The starting design was a 70-residue minibinder that lay against the bacterial addiction module toxin RelE, mainly through a short strand and its first helix.

Target sequence: MPDEVKRPLGYGLRLAQKGERAPDAKTLKGYDGAVELIEDHDGDSYRAVYTTRIDSAVYVLHCFQKKSTNGIAIPKHDKTTIESRLKDARRDAEDQRSASKSKGH

Starting design: QGKPFIIPLYVGKPLPLKVINFLAYIMFENPTITFRQMLEKIEEIMKTAPPKYLDGYRRMYERYKKIEAN

Modelled complex:
């Protein structure tokens, strides 16, 4: 993966970690609470999908590459991965919340 | 087998950019990576990582280890 893609994607994820949104981020319609970072380089599209904030965390769900720069819809297999991992992220946040409440007696 | 991998980025405990890049790069190279496979990659980078990044890597290692065990 080119450095010209690594730095902007990493920076965008760092902004997400701070509760901010990179200029390149787009909300995913039909996916409750998911956002996509897109970086194009030499006809390749590099995508990082993450959640909006859940409690105190943002979760990166899926990073993938596709060969289209025309904004073509996310492939079905990537959509399935995103949907599954969104559920996993919500479960993890609930587990963290429960662990925090189970602090000593 | 392995469970699907996710990367928690905690607002109150920011990871250094280099650690974020490492995790994201691994996910780009391995779209179906499991928690176990990520644990192995973290173990490897920790052998050579500068001390200022070890806390970030260790936090993620312990997090994924706990998730995998459950």
């Amino acid at each position: 993966m080119p450095d010209e893609v690594k730095r902007p994607l990493g920076y965008g994820l760092r902004l997400a970690q701070k509760g901010e949104r990179a200029p390149d981020a787009k909300t995913l319609k039909g996916y409750d609470g998911a956002v996509e970072l897109i970086e194009d380089h030499d006809g390749d599209s590099y995508r990082a999908v993450y959640t909006t904030r859940i409690d105190s965390a943002v979760y990166v769900l899926h990073c993938f590459q596709k060969k289209s720069t025309n904004g073509i819809a996310i492939p079905k297999h990537d959509k399935t991965t995103i949907e599954s991992r969104l559920k996993d992220a919500r479960r993890d946040a609930e587990d963290q919340r429960s662990a925090s409440k189970s602090k000593g007696h | 087998q392995g469970k699907p991998f996710i990367i928690p980025l905690y607002v109150g405990k920011p990871l250094p950019l280099k650690v974020i890049n490492f995790l994201a790069y691994i996910m780009f190279e391995n779209p179906t990576i499991t928690f176990r496979q990520m644990l192995e990659k973290i173990e490897e980078i920790m052998k050579t990582a500068p001390p200022k990044y070890l806390d970030g890597y260790r936090r993620m290692y312990e997090r994924y280890k706990k998730i995998e065990a459950n």

The binder's strand paired with a target strand, with backbone hydrogen bonds from I7 to target V60 and from L9 to target V58. Just before it, I6 rested among target Y59, L61, R85, D88 and A89. Along the first helix, L17 and I20 faced the target helix bearing L13 and R14, while M27 and F28 lay near target C63. In the third helix, R63 formed a salt bridge with target D92. All structures and binding effects described here were computed, not measured.

## Mutant 1: Y10E

In the predictions, the Y10E mutant seemed to bind the target more strongly than the starting design. On the binder's strand, tyrosine had leaned against target A57, whereas glutamate hydrogen-bonded to target S56. A polar partner for that loop serine may have helped. Y10E was carried forward.

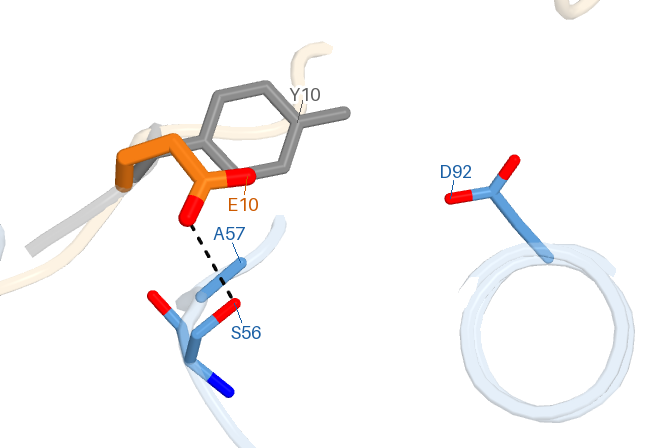
Y10E beside target S56, A57 and D92, with the old side chain in gray, the new one in orange and target residues in blue. Here and below, any dashes link polar atoms that lie close in one sampled model; the discussion ignores those that don't recur across predictions.

## Mutant 2: M27K

M27K, compared with the best design so far, was predicted to reduce affinity sharply. Methionine in the first helix had contacted target V60, L61, H62 and C63. Lysine lost V60 and brought a positive charge close to target R85. Repulsion, together with the cost of placing a charge against a partly nonpolar surface, probably explained the drop. Methionine stayed.

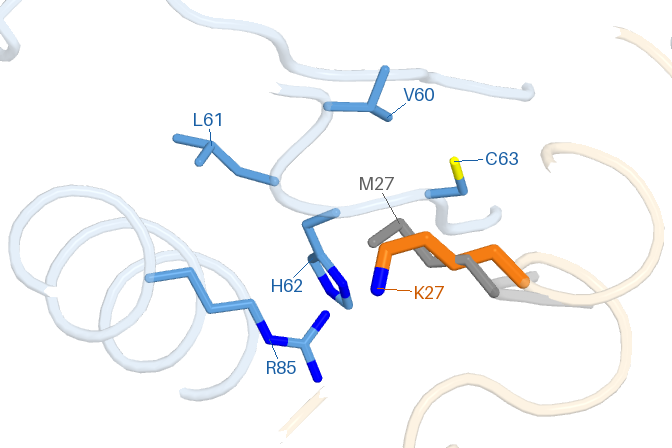
M27K with target V60, L61, H62, C63 and R85.

## Mutant 3: I7M

I7M appeared to improve predicted binding. Both residues made the strand's backbone hydrogen bond to target V60 and lay against that valine, so the local contacts did not explain the gain. Elsewhere, binder E10 and K13 gained backbone hydrogen bonds to target Q17, while M27 drew away from target L61 and H62. I7M joined Y10E in the best design so far.

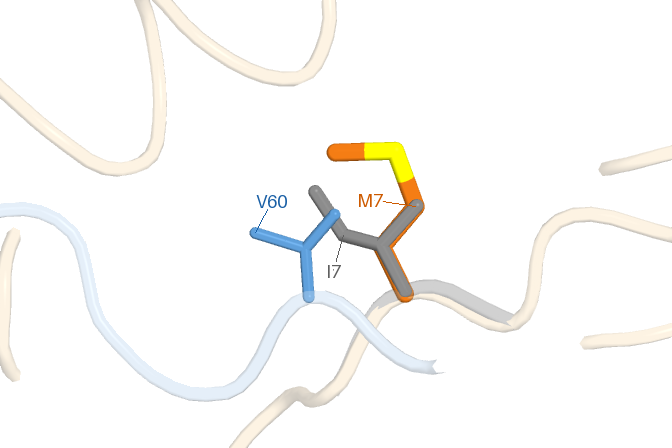
I7M next to target V60.

## Mutant 4: I20D

As modelled, the I20D mutant seemed to bind about as strongly as the best design so far. Isoleucine in the first helix had rested on target L13 and R14, and aspartate replaced those contacts with a salt bridge to R14. The charge pair may have offset the lost nonpolar contact. The substitution was not kept.

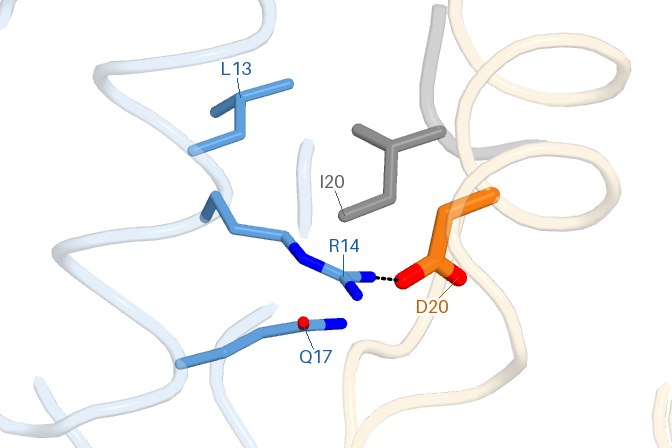
I20D facing target L13, R14 and Q17.

## Mutant 5: M27A

M27A was predicted to preserve the affinity of the best design so far. Alanine gave up methionine's contacts with target V60 and C63 and made a backbone hydrogen bond to target R85, while binder F28 picked up target V60, L61 and H62. This tolerance suggested that lysine's penalty had come from its charge more than from the loss of methionine. M27 was retained.

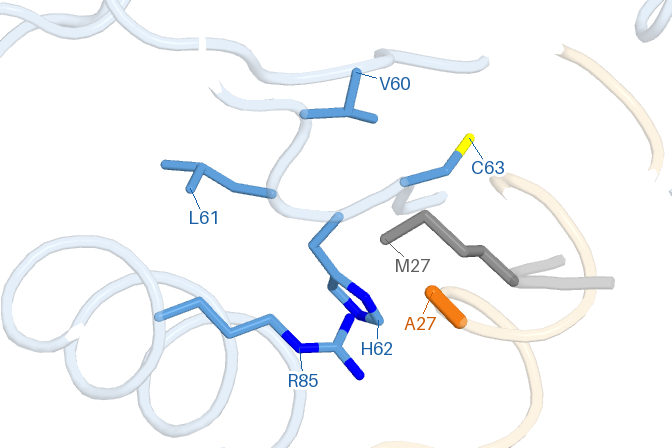
M27A among target V60, L61, H62, C63 and R85.

## Mutant 6: L17E

L17E appeared to have no effect on computed binding. Leucine, early in the first helix, had lain over target G10 and R14; glutamate only grazed these and target Y11. No salt bridge emerged despite the nearby arginine, and the leucine's contacts seemed dispensable. The mutant was set aside.

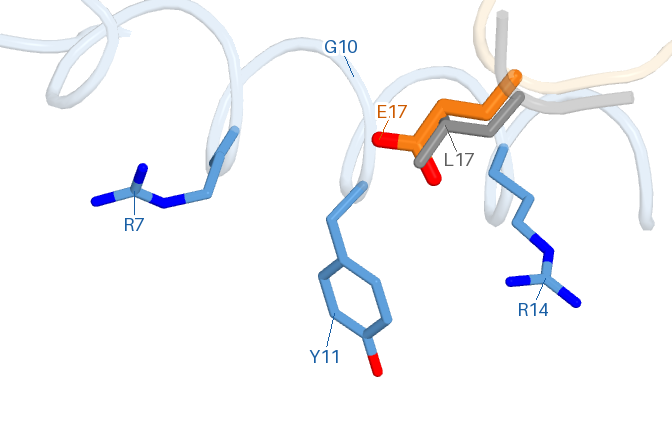
L17E near target R7, G10, Y11 and R14.

## Mutant 7: F28Y

The F28Y mutant seemed to match the best design so far in predicted binding. Phenylalanine in the first helix had nestled among target M1, L9, Y46, R47, C63 and F64. Tyrosine kept most of these, losing target L9 and R47 and touching Q65. The site apparently accepted either aromatic ring, with no net return on the hydroxyl. Phenylalanine stayed.

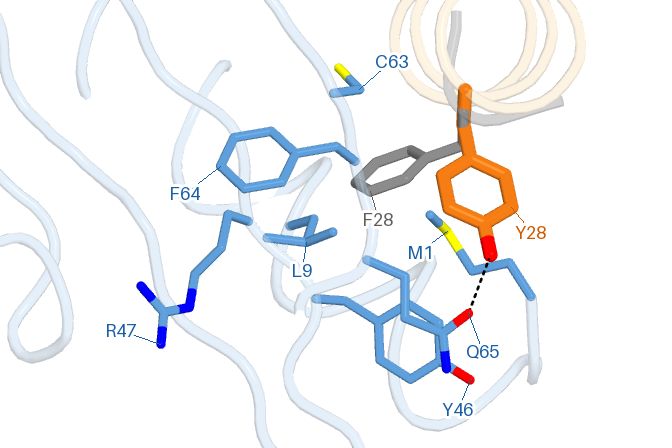
F28Y surrounded by target M1, L9, Y46, R47, C63, F64 and Q65.

## Mutant 8: L9Q

L9Q, compared with the best design so far, was predicted to reduce affinity greatly. This leucine on the binder's strand had fitted against target Q17, V58 and V60. Glutamine kept the backbone pairing with V58 and hydrogen-bonded to Q17, but its side chain no longer met the valines. The polar bond was probably poor compensation for covering that hydrophobic patch. The substitution was dropped.

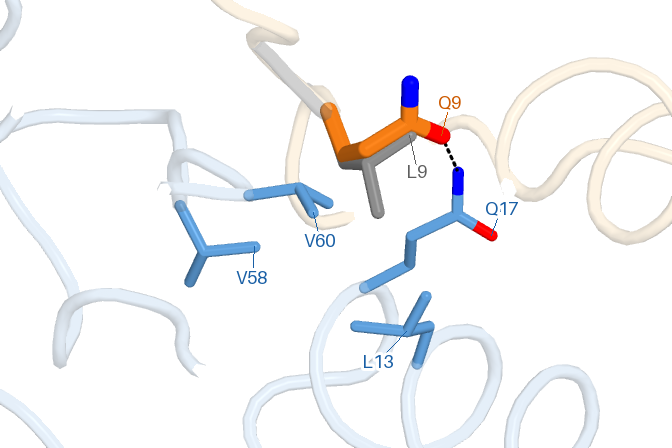
L9Q with target L13, Q17, V58 and V60.

## Mutant 9: T32N

T32N appeared to leave modelled binding unchanged. In the loop after the binder's first helix, threonine and asparagine each only brushed target R85. Exchanging small polar residues at the rim presumably gave the interface little to respond to, and threonine was retained.

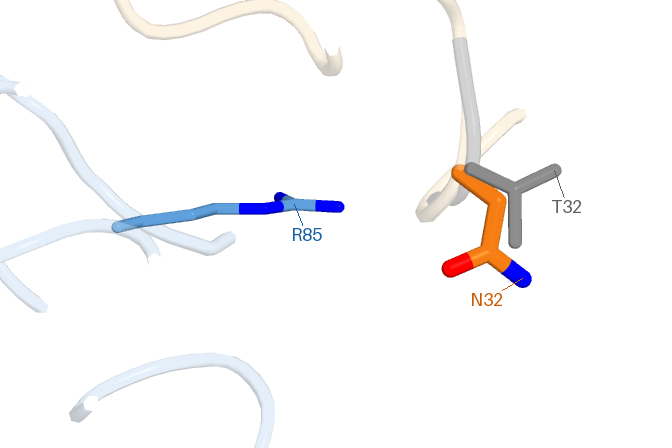
T32N beside target R85.

## Mutant 10: L17F

The L17F mutant seemed, by prediction, to bind about as tightly as the best design so far. The larger ring kept leucine's contact with target G10, left R14 and reached R7 and Y11. It appeared to trade one part of the target helix for another without net benefit, and it was not carried forward.

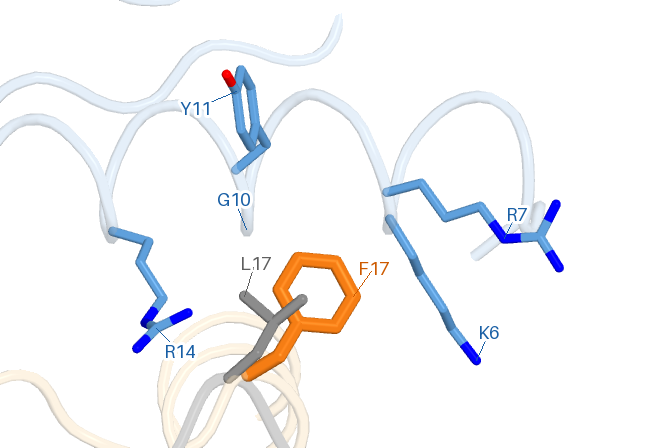
L17F alongside target K6, R7, G10, Y11 and R14.

## Mutant 11: E10P

E10P was expected to preserve affinity relative to the best design so far. Proline kept this strand position's backbone hydrogen bond to target Q17 but lost glutamate's bond to target S56. That bond therefore looked optional: proline's rigidity may have compensated, or the earlier gain may have come partly from removing tyrosine. Glutamate stayed.

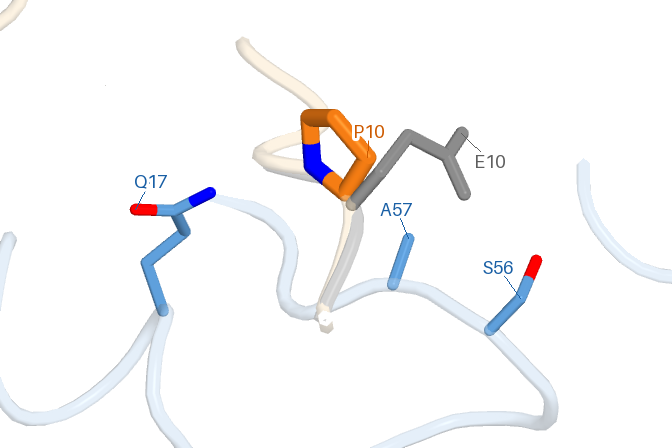
E10P with target Q17, S56 and A57.

## Mutant 12: L9G

L9G appeared to impair predicted binding severely. Glycine removed the side chain that had met target Q17, V58 and V60, and the mutant could not be placed reliably on the target, so its contacts were unknown. As with L9Q, lost hydrophobic contact was a likely cause, perhaps compounded here by a more flexible strand. Leucine was retained.

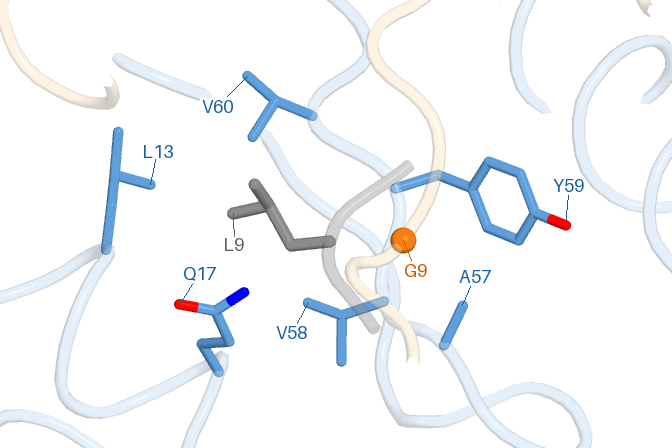
L9G laid onto the earlier design's pose, with target L13, Q17, A57, V58, Y59 and V60.

## Mutant 13: P50E

In the models, the P50E mutant seemed to bind about as strongly as the best design so far. Neither residue in this binder loop made lasting contact with the target, which fitted the neutral result, although binder Y25 lost touch with target K6. The substitution was not kept.

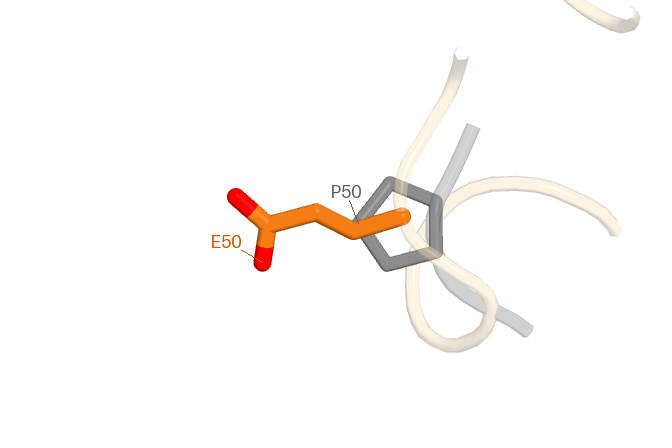
P50E, with no target residue close enough to be drawn.

## Mutant 14: I20R

I20R, compared with the best design so far, was predicted to preserve affinity. Arginine lost isoleucine's contact with target L13, but lay along target R14 and hydrogen-bonded to the backbone of target G10. This helix position had now accepted both charges, perhaps because each found a polar partner of its own. Isoleucine stayed.

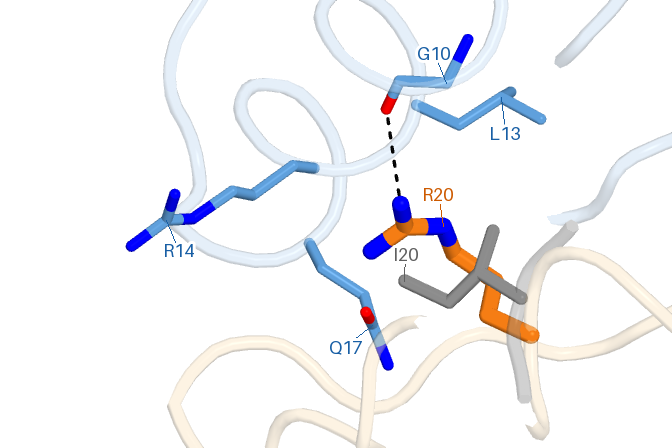
I20R facing target G10, L13, R14 and Q17.

## Mutant 15: Y25E

Y25E appeared to improve computed binding. Tyrosine in the first helix had rested against target M1 and K6. Glutamate still touched M1, hydrogen-bonded to its backbone and formed a salt bridge with K6, which binder N21 now also contacted. An acidic side chain plausibly suited this positively charged region near the target's amino terminus. Y25E was carried forward with Y10E and I7M.

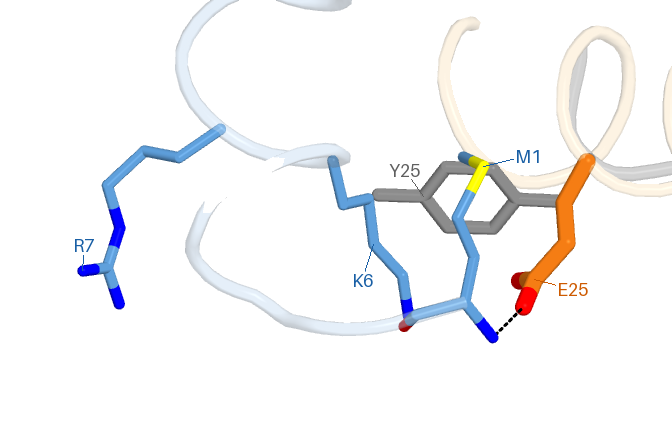
Y25E near target M1, K6 and R7.

## Mutant 16: P4A

The P4A mutant seemed to equal the best design so far in predicted affinity. In the loop before the binder's strand, proline and alanine both made only glancing contact with target R85. The proline ring apparently contributed little to the interface, but alanine offered no advantage and was not adopted.

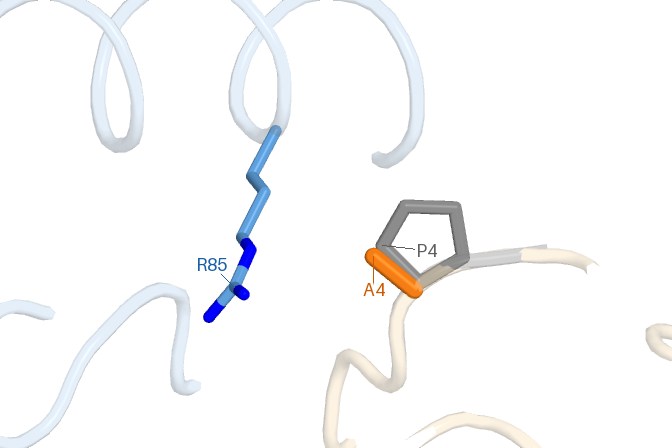
P4A beside target R85.

## Mutant 17: A24L

A24L, compared with the best design so far, was predicted to enhance affinity. Alanine in the first helix had scarcely reached target L13 and C63, whereas leucine settled against target L9 and L13. The binder's own L9 gained contact with target L13 while losing V60. The larger nonpolar side chain probably filled spare room between the helices. A24L was kept.

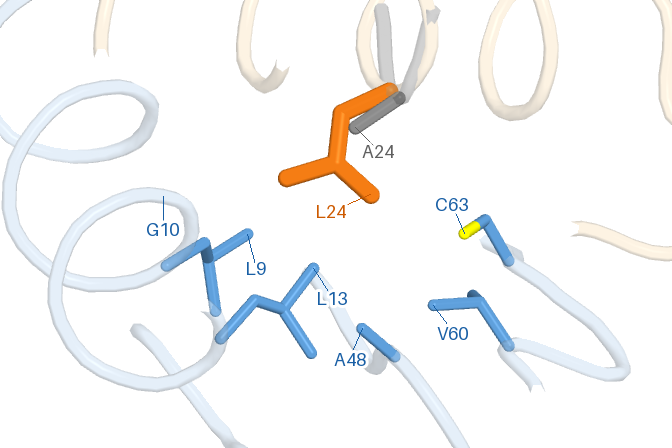
A24L among target L9, G10, L13, A48, V60 and C63.

## The resulting design

The best design overall combined I7M, Y10E, A24L and Y25E, and was predicted to bind far more strongly than the starting design.

Final sequence: QGKPFIMPLEVGKPLPLKVINFLLEIMFENPTITFRQMLEKIEEIMKTAPPKYLDGYRRMYERYKKIEAN

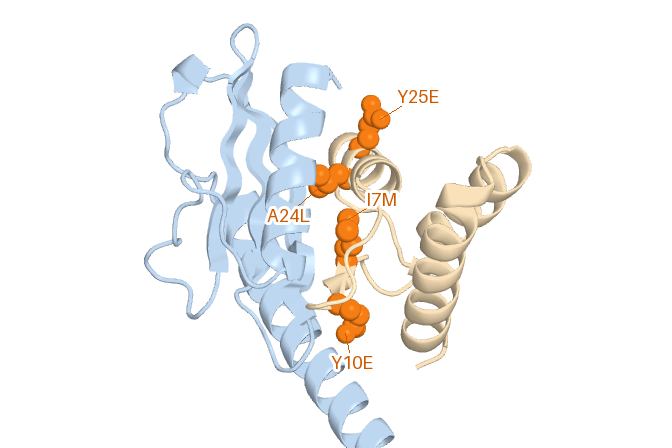
The whole final complex, with the target in pale blue, the binder in pale orange and the side chains that differ from the start as orange spheres.

## What the target wants from a binder

The predictions favored a strand paired with target V58 and V60, carrying a hydrophobic side chain at binder position 9, where leucine far outperformed glutamine and glycine. Methionine was preferred to isoleucine at position 7, for no clear local reason. At position 10, glutamate did better than tyrosine, and proline did about as well as glutamate.

On the first helix, the predictions favored leucine at position 24 to reach target L9 and L13, and glutamate at position 25 to pair with target K6. Position 28 made broad contact with either phenylalanine or tyrosine. Binder I6 and R63 also remained in the interface, but their importance was untested.

The substitutions to avoid were those predicted to weaken binding greatly: a polar or missing side chain at binder position 9, and a positive charge at position 27 beside target R85, where methionine and alanine both served. Positions 17 and 20 tolerated varied chemistry, and the changes tried at loop positions 4, 32 and 50 made little predicted difference.